User: The target is a sulfurtransferase from a Paracoccaceae bacterium.

Target sequence: MKDQETQNGIDEIDPDRVYETLVSCKNSFLVDVRSYAEWNFVGVPYSLDMHNEVIFCEWASFPEMKKNPEFLENVLRKVSLHKAKNIFFLCRSGARSLQAALEVKNLIQHSHEEFDDICCVNVRYGFEGDLSDSFKRGTLNGWKYSNLPWKQL

Starting minibinder: MKIDVEALRQFTLKEQIDQALFALEYATGGDLTAYGALAKRASETESNSDDPAEQQQAVDELVKVARQL

A model of the two together, with the target as the first chain:
Amino acid sequence: MKDQETQNGIDEIDPDRVYETLVSCKNSFLVDVRSYAEWNFVGVPYSLDMHNEVIFCEWASFPEMKKNPEFLENVLRKVSLHKAKNIFFLCRSGARSLQAALEVKNLIQHSHEEFDDICCVNVRYGFEGDLSDSFKRGTLNGWKYSNLPWKQL
Amino acid sequence: MKIDVEALRQFTLKEQIDQALFALEYATGGDLTAYGALAKRASETESNSDDPAEQQQAVDELVKVARQL
Repeated sequence: MKDQETQNGIDEIDPDRVYETLVSCKNSFLVDVRSYAEWNFVGVPYSLDMHNEVIFCEWASFPEMKKNPEFLENVLRKVSLHKAKNIFFLCRSGARSLQAALEVKNLIQHSHEEFDDICCVNVRYGFEGDLSDSFKRGTLNGWKYSNLPWKQL
Repeated sequence: MKIDVEALRQFTLKEQIDQALFALEYATGGDLTAYGALAKRASETESNSDDPAEQQQAVDELVKVARQL
């Protein structure tokens, strides 16, 4: 893919290319690692055209901002590794989801090596994207900016 | 906001900034206008400084304000 970049050994892909893959490839999963508060306050990715429903696994708590000690177990419970070729990780702007993707990749490599060909990929810019000079999100980049399907809860 | 600063510091600086900004947005109903200069300073220092202590200090100032709301 033309927009593919690697950071910390994790490929990053723009939201529109990620969505295209989620629609065309049944072995692709999207994991939203934002907090419950973010899902309710901001909205969530959502499309009936994707093969798999969006998976929601908090990376950190809100408002405490503590790492979720069950994050990896929750991802493995919800993602069927034997059906997965791509696991895309999405957060607000890409920072948390990059670390989440790295943790899952490392877990697969060390504890589930029969699945080490699975690609763990960060969704570049996340759901809301970068903060603009006028202190708004969704106006420069990200899932929302790319006019990809989402809903309020 | 009841932010656990010790826990938050275990994340990357970019994660800390992003989470602190969300806390401010949540507390204000989405209006960051009063905090724009603070947010900009934290982001610019994280991106441009060579000194990890300077980067962390700028982020800590943002987090302190988020905790007070």

Model: All structures and outcomes here are computed rather than measured, with each effect judged by comparing predicted interfaces.

User: What happens with S to D at position 43 and E to L at position 46, both in the binder's third helix?

Model: The pair is predicted to strengthen binding, and both substitutions carry forward into the best design so far. Neither position holds a steady target contact before or after. Instead, binder K40 gains a hydrogen bond to the backbone of target L131 and a salt bridge with D133, while binder D18 loses its salt bridge with target R137. The benefit may be indirect, and neither substitution can be credited alone.

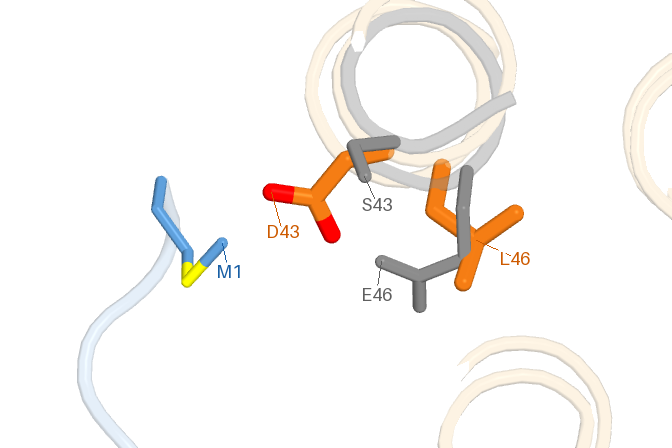
S to D at position 43 and E to L at position 46 are shown with target M1, with old side chains gray, new ones orange and target residues blue. Only one of the repeated predictions is pictured each time, with dashes for its possible hydrogen bonds; the description keeps to bonds found in a majority of the models.

User: What about K to F at position 2?

Model: This design ranks lower, so K2 stays. In the binder's opening loop, either side chain only grazes target P63 and E64. The aromatic ring finds no new packing, and the contacts do not explain the drop.

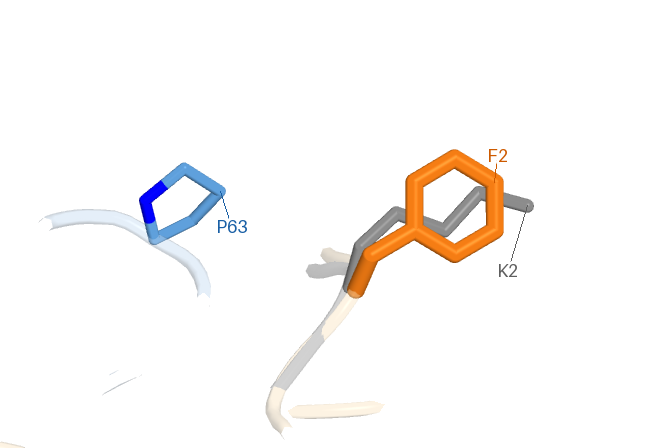
K to F at position 2 is shown with target P63.

User: And L to A at position 8 with K to R at position 40?

Model: The ranking is essentially unchanged, and neither is kept. In the first helix, A8 still packs against target M65, as L8 does. R40 trades the lysine's bonds to target L131 and D133 for packing on F135. Binder D18 switches a salt bridge from target R96 to R137, and binder L32 loses target L131. Gains and losses may cancel.

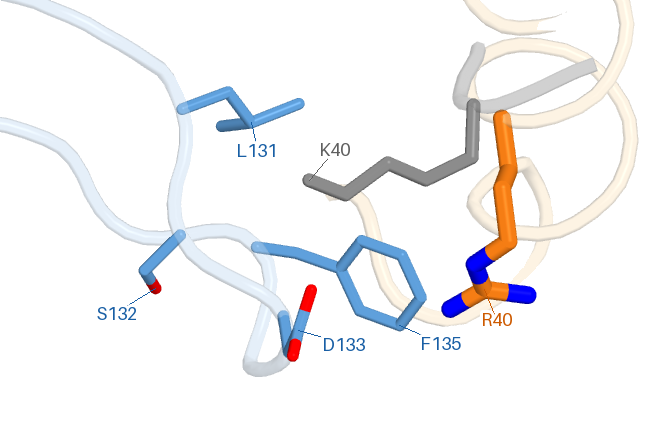
K to R at position 40 is shown with target L131, S132, D133 and F135.

User: How does A to V at position 7 fare with L to I at position 32?

Model: Predicted binding weakens sharply, and both are discarded. In the first helix, A7 rests against target K66, whereas V7 only brushes M65. In the loop after the second helix, I32 loses the leucine's contact with target L131. Binder F11 also leaves target K66 and K67, and binder T12 leaves Q99. Both new side chains branch close to the backbone, which may disturb the fit, but either could be responsible.

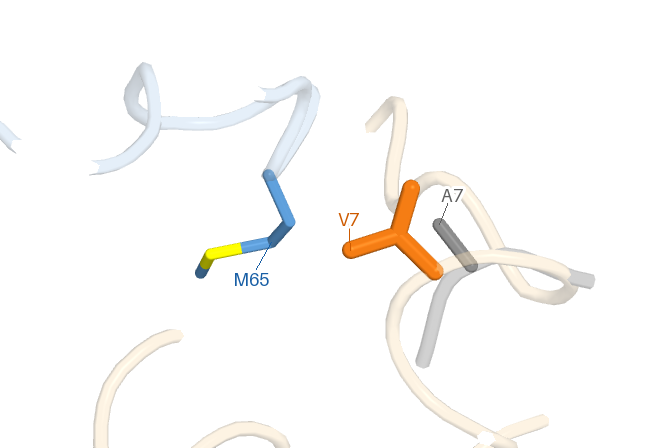
A to V at position 7 is shown with target M65, with the old binder laid onto the new pose.

User: What do L to Y at position 21 and F to H at position 22 do?

Model: Together they rank far lower and are dropped. Both lie in the second helix, where L21 only skims target R92 and R137, but F22 packs against A37, E38, F41, F62 and R92. The variant has no reliable predicted placement, so its contacts cannot be read. A more polar ring at 22 or extra bulk at 21 might be the cause.

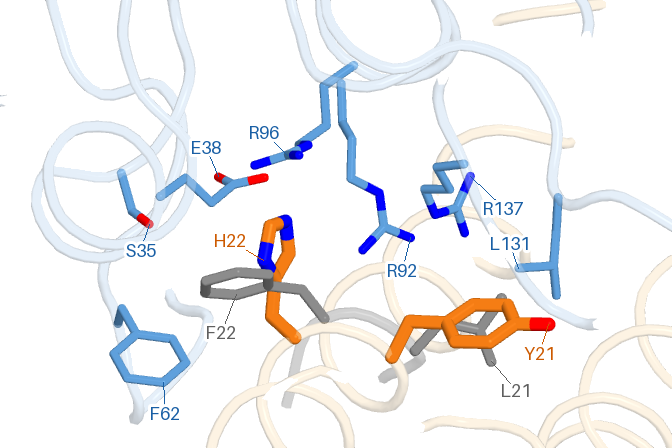
L to Y at position 21 and F to H at position 22 are shown near target E38, F62, R92 and R137, with the variant laid onto the earlier design's pose.

User: What about K to L at position 2?

Model: It is predicted to weaken binding, so K2 remains. Like lysine, leucine makes only glancing contact with target P63 and E64. Both hydrophobic replacements remove a positive charge, which might matter near the acidic E64, although no salt bridge supports that idea.

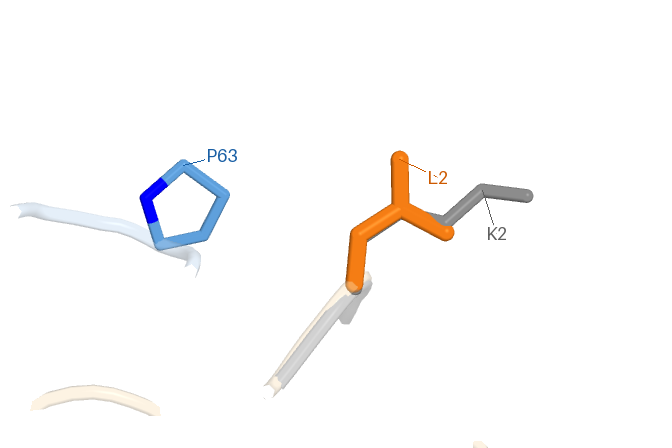
K to L at position 2 is shown with target P63.

User: And F to M at position 11?

Model: The design ranks lower, and F11 is retained. From the loop before the second helix, its ring lies against target W59, A60, M65, K66 and K67. M11 keeps only K67, and binder E15 also loses its packing on target Q99. A slender, flexible side chain probably cannot cover this patch as a broad ring does.

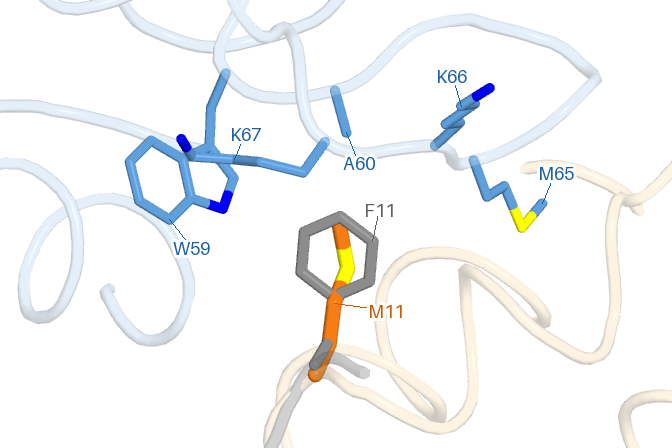
F to M at position 11 is shown with target W59, A60, M65, K66 and K67.

User: What does F to I at position 22 do?

Model: It leaves predicted binding about the same and is not adopted. I22 keeps the packing on target F62 and R92 but gives up A37, E38 and F41. Binder K40 gains contact with target S132, while binder D4 loses target E64 and K66, and binder D18 loses its hydrogen bond to S93. An aromatic ring is apparently not essential here.

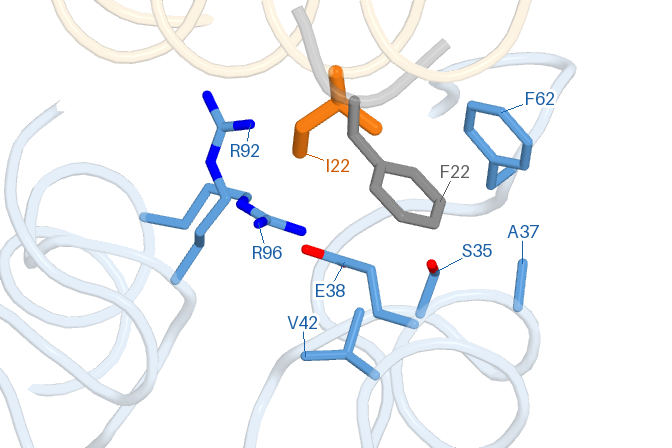
F to I at position 22 is shown with target residues including A37, E38, F62 and R92.

User: How about L to I at position 8 with F to M at position 22?

Model: This combination ranks much lower and is set aside. I8 loses the leucine's hold on target M65. M22 packs on target E38, F62 and M65, leaving A37, F41 and R92. Binder I3 and D4 also lose contacts with the target loop from E64 to K66. Both substitutions stay hydrophobic, so shape may be the problem, though their effects cannot be separated.

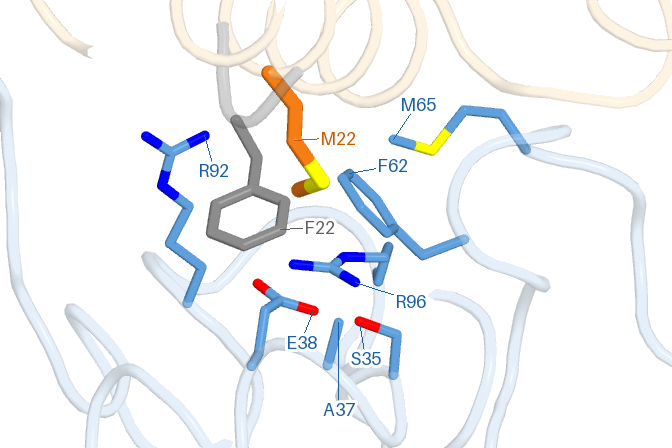
F to M at position 22 is shown with target residues including E38, F62, M65 and R92.

User: What follows from F to Y at position 22 and L to F at position 32?

Model: A large loss of binding is predicted, and neither carries forward. Y22 retains target E38, F62 and R92 but not A37 or F41, while F32 packs on target F135 instead of L131. Binder I3 and D4 again lose contacts. The added hydroxyl at 22 or the larger ring at 32 could be a poor fit.

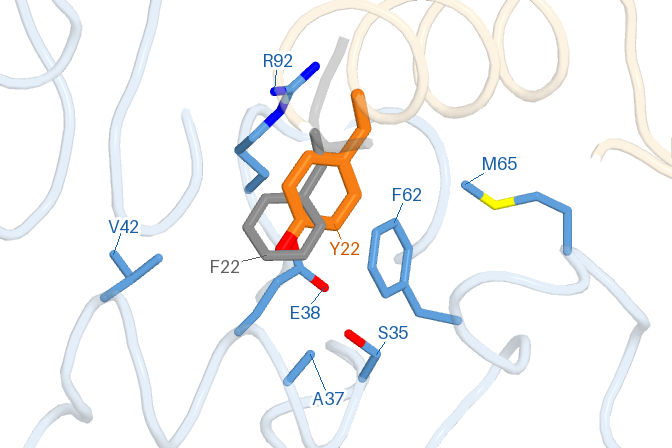
F to Y at position 22 is shown with target residues including A37, E38, F62 and R92.

User: And G to S at position 30?

Model: Serine ranks lower, so G30 stays. This loop position only grazes target F41 with either residue, leaving the result unexplained by contacts. Glycine allows backbone angles that serine disfavors, and the loop may need them.

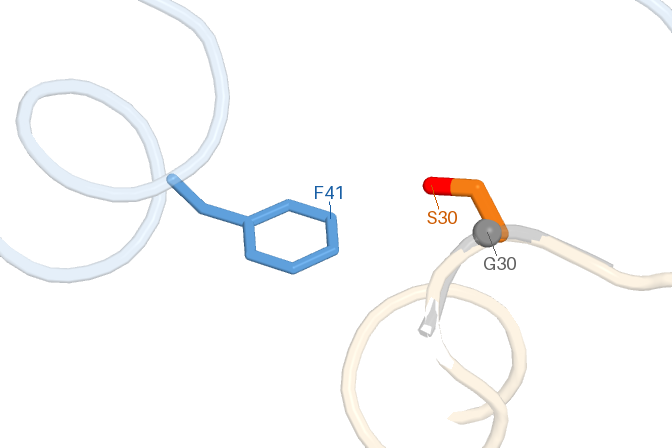
G to S at position 30 is shown with target F41.

User: What about K to S at position 2 with L to V at position 32?

Model: The pair is predicted to weaken binding and is not kept. S2 brushes target P63 but no longer E64, and the shorter V32 loses target L131 and only skims F135. Binder D4 moves its backbone hydrogen bond from target E64 to P63, and binder M1 leaves target F62. Either substitution could account for the decline.

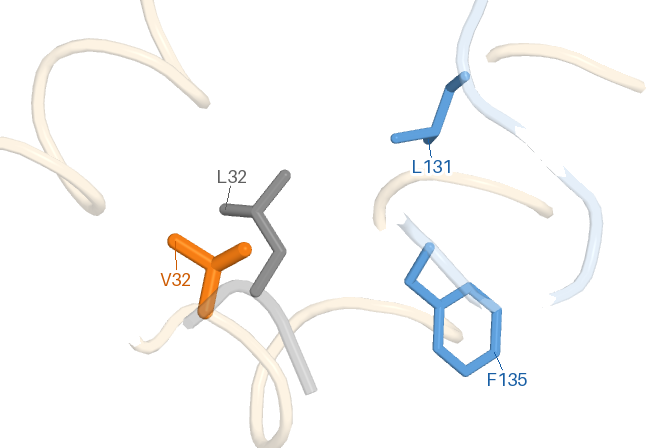
L to V at position 32 is shown with target L131 and F135.

User: How do Y to V at position 26 and L to M at position 32 compare?

Model: They rank far below the best design so far, which stands. In the second helix, Y26 packs against target F41 and F62, but V26 reaches only F62. M32 has no steady contact in place of target L131, and binder E25 loses its salt bridge with target R137. Reduced hydrophobic coverage is a plausible cause, without singling out either position.

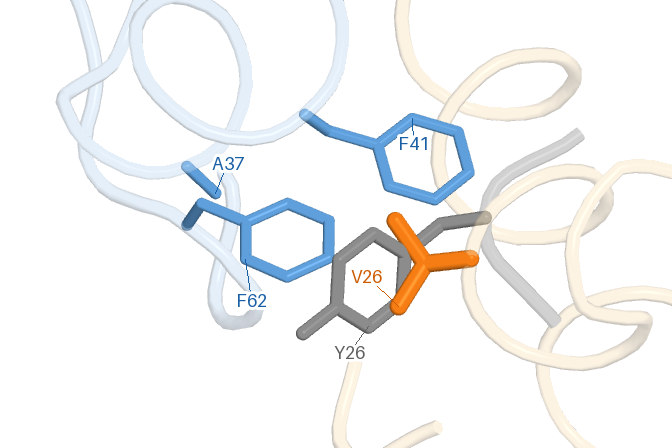
Y to V at position 26 is shown with target A37, F41 and F62.

User: What happens with F to V at position 11?

Model: Predicted binding weakens greatly, and F11 stays. V11 holds none of the ring's contacts with target W59, A60 and M65 through K67, and binder D4 stops packing on target K66. Together with the milder loss for methionine, this suggests that the patch rewards size and reach.

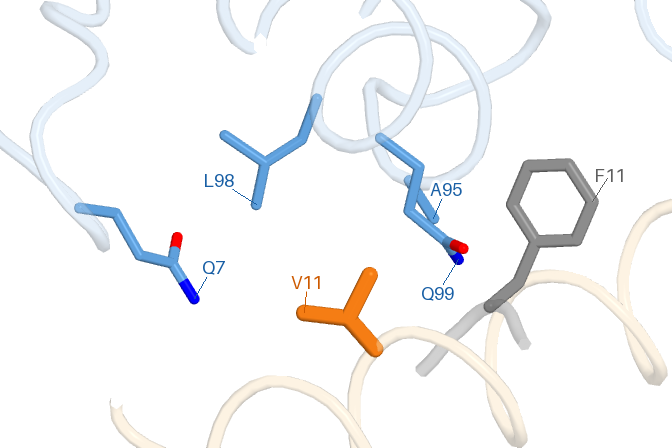
F to V at position 11 is shown with target Q7, A95, L98 and Q99, with the old binder laid onto the new pose.

User: And A to L at position 20?

Model: This substitution is predicted to strengthen binding and joins the best design so far. In the second helix, A20 hardly reaches target M65, whereas L20 packs against it. Binder A23 gains contact with target F62, and binder K40 with S132. The longer hydrophobic side chain probably fills spare room beside the methionine. Binder I3 and D4 lose contacts here too, so those losses alone are unlikely to explain earlier declines.

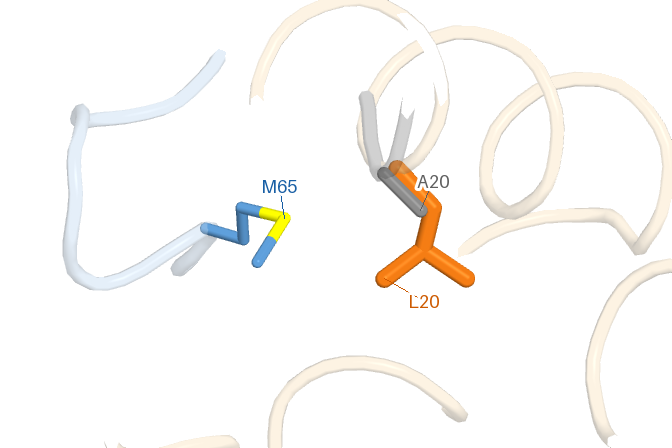
A to L at position 20 is shown with target M65.

User: What about L to D at position 21 with G to F at position 29?

Model: The design ranks far lower, and both are dropped. D21 forms salt bridges with target R92 and R137, which L21 only skims. However, binder D18 loses its bridges to target R92 and R96, and binder A23 leaves target F62. In the loop, F29 only brushes target F41, just as glycine does. The aspartates may compete for R92, or replacing glycine may strain the loop.

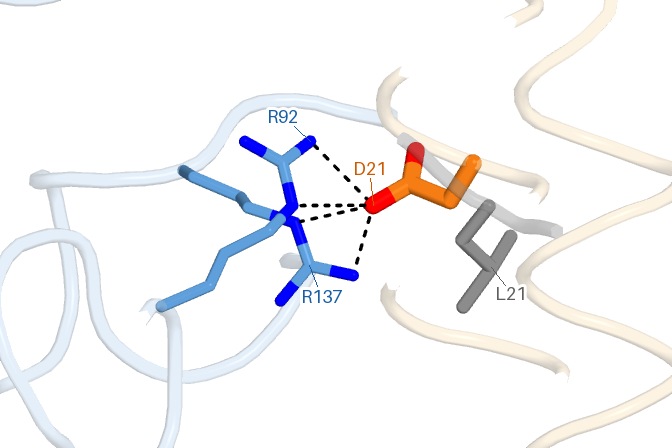
L to D at position 21 is shown with target R92 and R137.

User: And L to F at position 46?

Model: The ranking hardly moves, so L46 is retained. From the third helix, F46 packs on target S93 and A95, which leucine only grazes. Binder E15 gains contact with target A95, but binder D18 loses its hydrogen bond to S93, perhaps offsetting the extra packing.

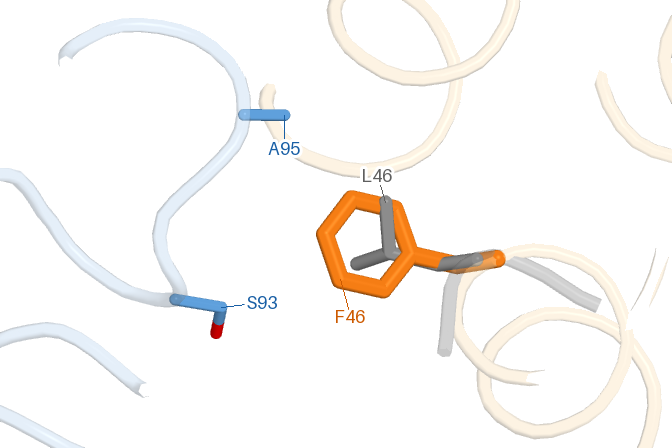
L to F at position 46 is shown with target S93 and A95.

User: Which design is best overall?

Model: It combines A to L at position 20, S to D at position 43 and E to L at position 46. It ranks far higher than the start, with a confidently predicted interface. In this model, binder D43 does reach the target, hydrogen bonding to the L131 backbone and forming a salt bridge with R137, though it sits near the like-charged D130.

Final sequence: MKIDVEALRQFTLKEQIDQLLFALEYATGGDLTAYGALAKRADETLSNSDDPAEQQQAVDELVKVARQL

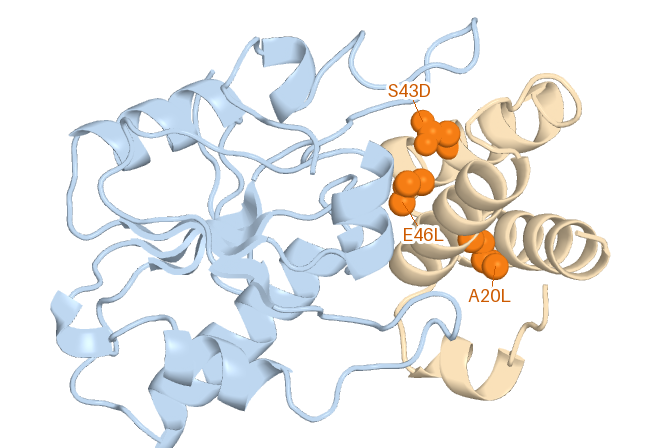
The whole final complex is shown with the target pale blue, the binder pale orange and side chains that differ from the start as orange spheres.

User: What does this target want from a binder?

Model: The predictions favor hydrophobic coverage of the target loop from W59 to K67. The clearest evidence supports a broad aromatic ring at binder position 11 and leucine at 20, against target M65. Binder F22 and Y26 cover target F41 and F62, although isoleucine is tolerated at 22. Leucine at 32 meets target L131, and every design replacing it ranks lower, always with a second substitution present.

The favored design also pairs acidic binder D18, E25 and D43 with the target's arginine cluster of R92, R96 and R137. Binder E15 hydrogen bonds to target W59, and binder K40 pairs with target D133, though arginine at 40 appears tolerable.

The predictions argue against shrinking F11, making position 2 hydrophobic or putting serine in place of G30. They also give reason not to judge a substitution by its new contacts alone, since added salt bridges or packing can come at the expense of a neighbor's.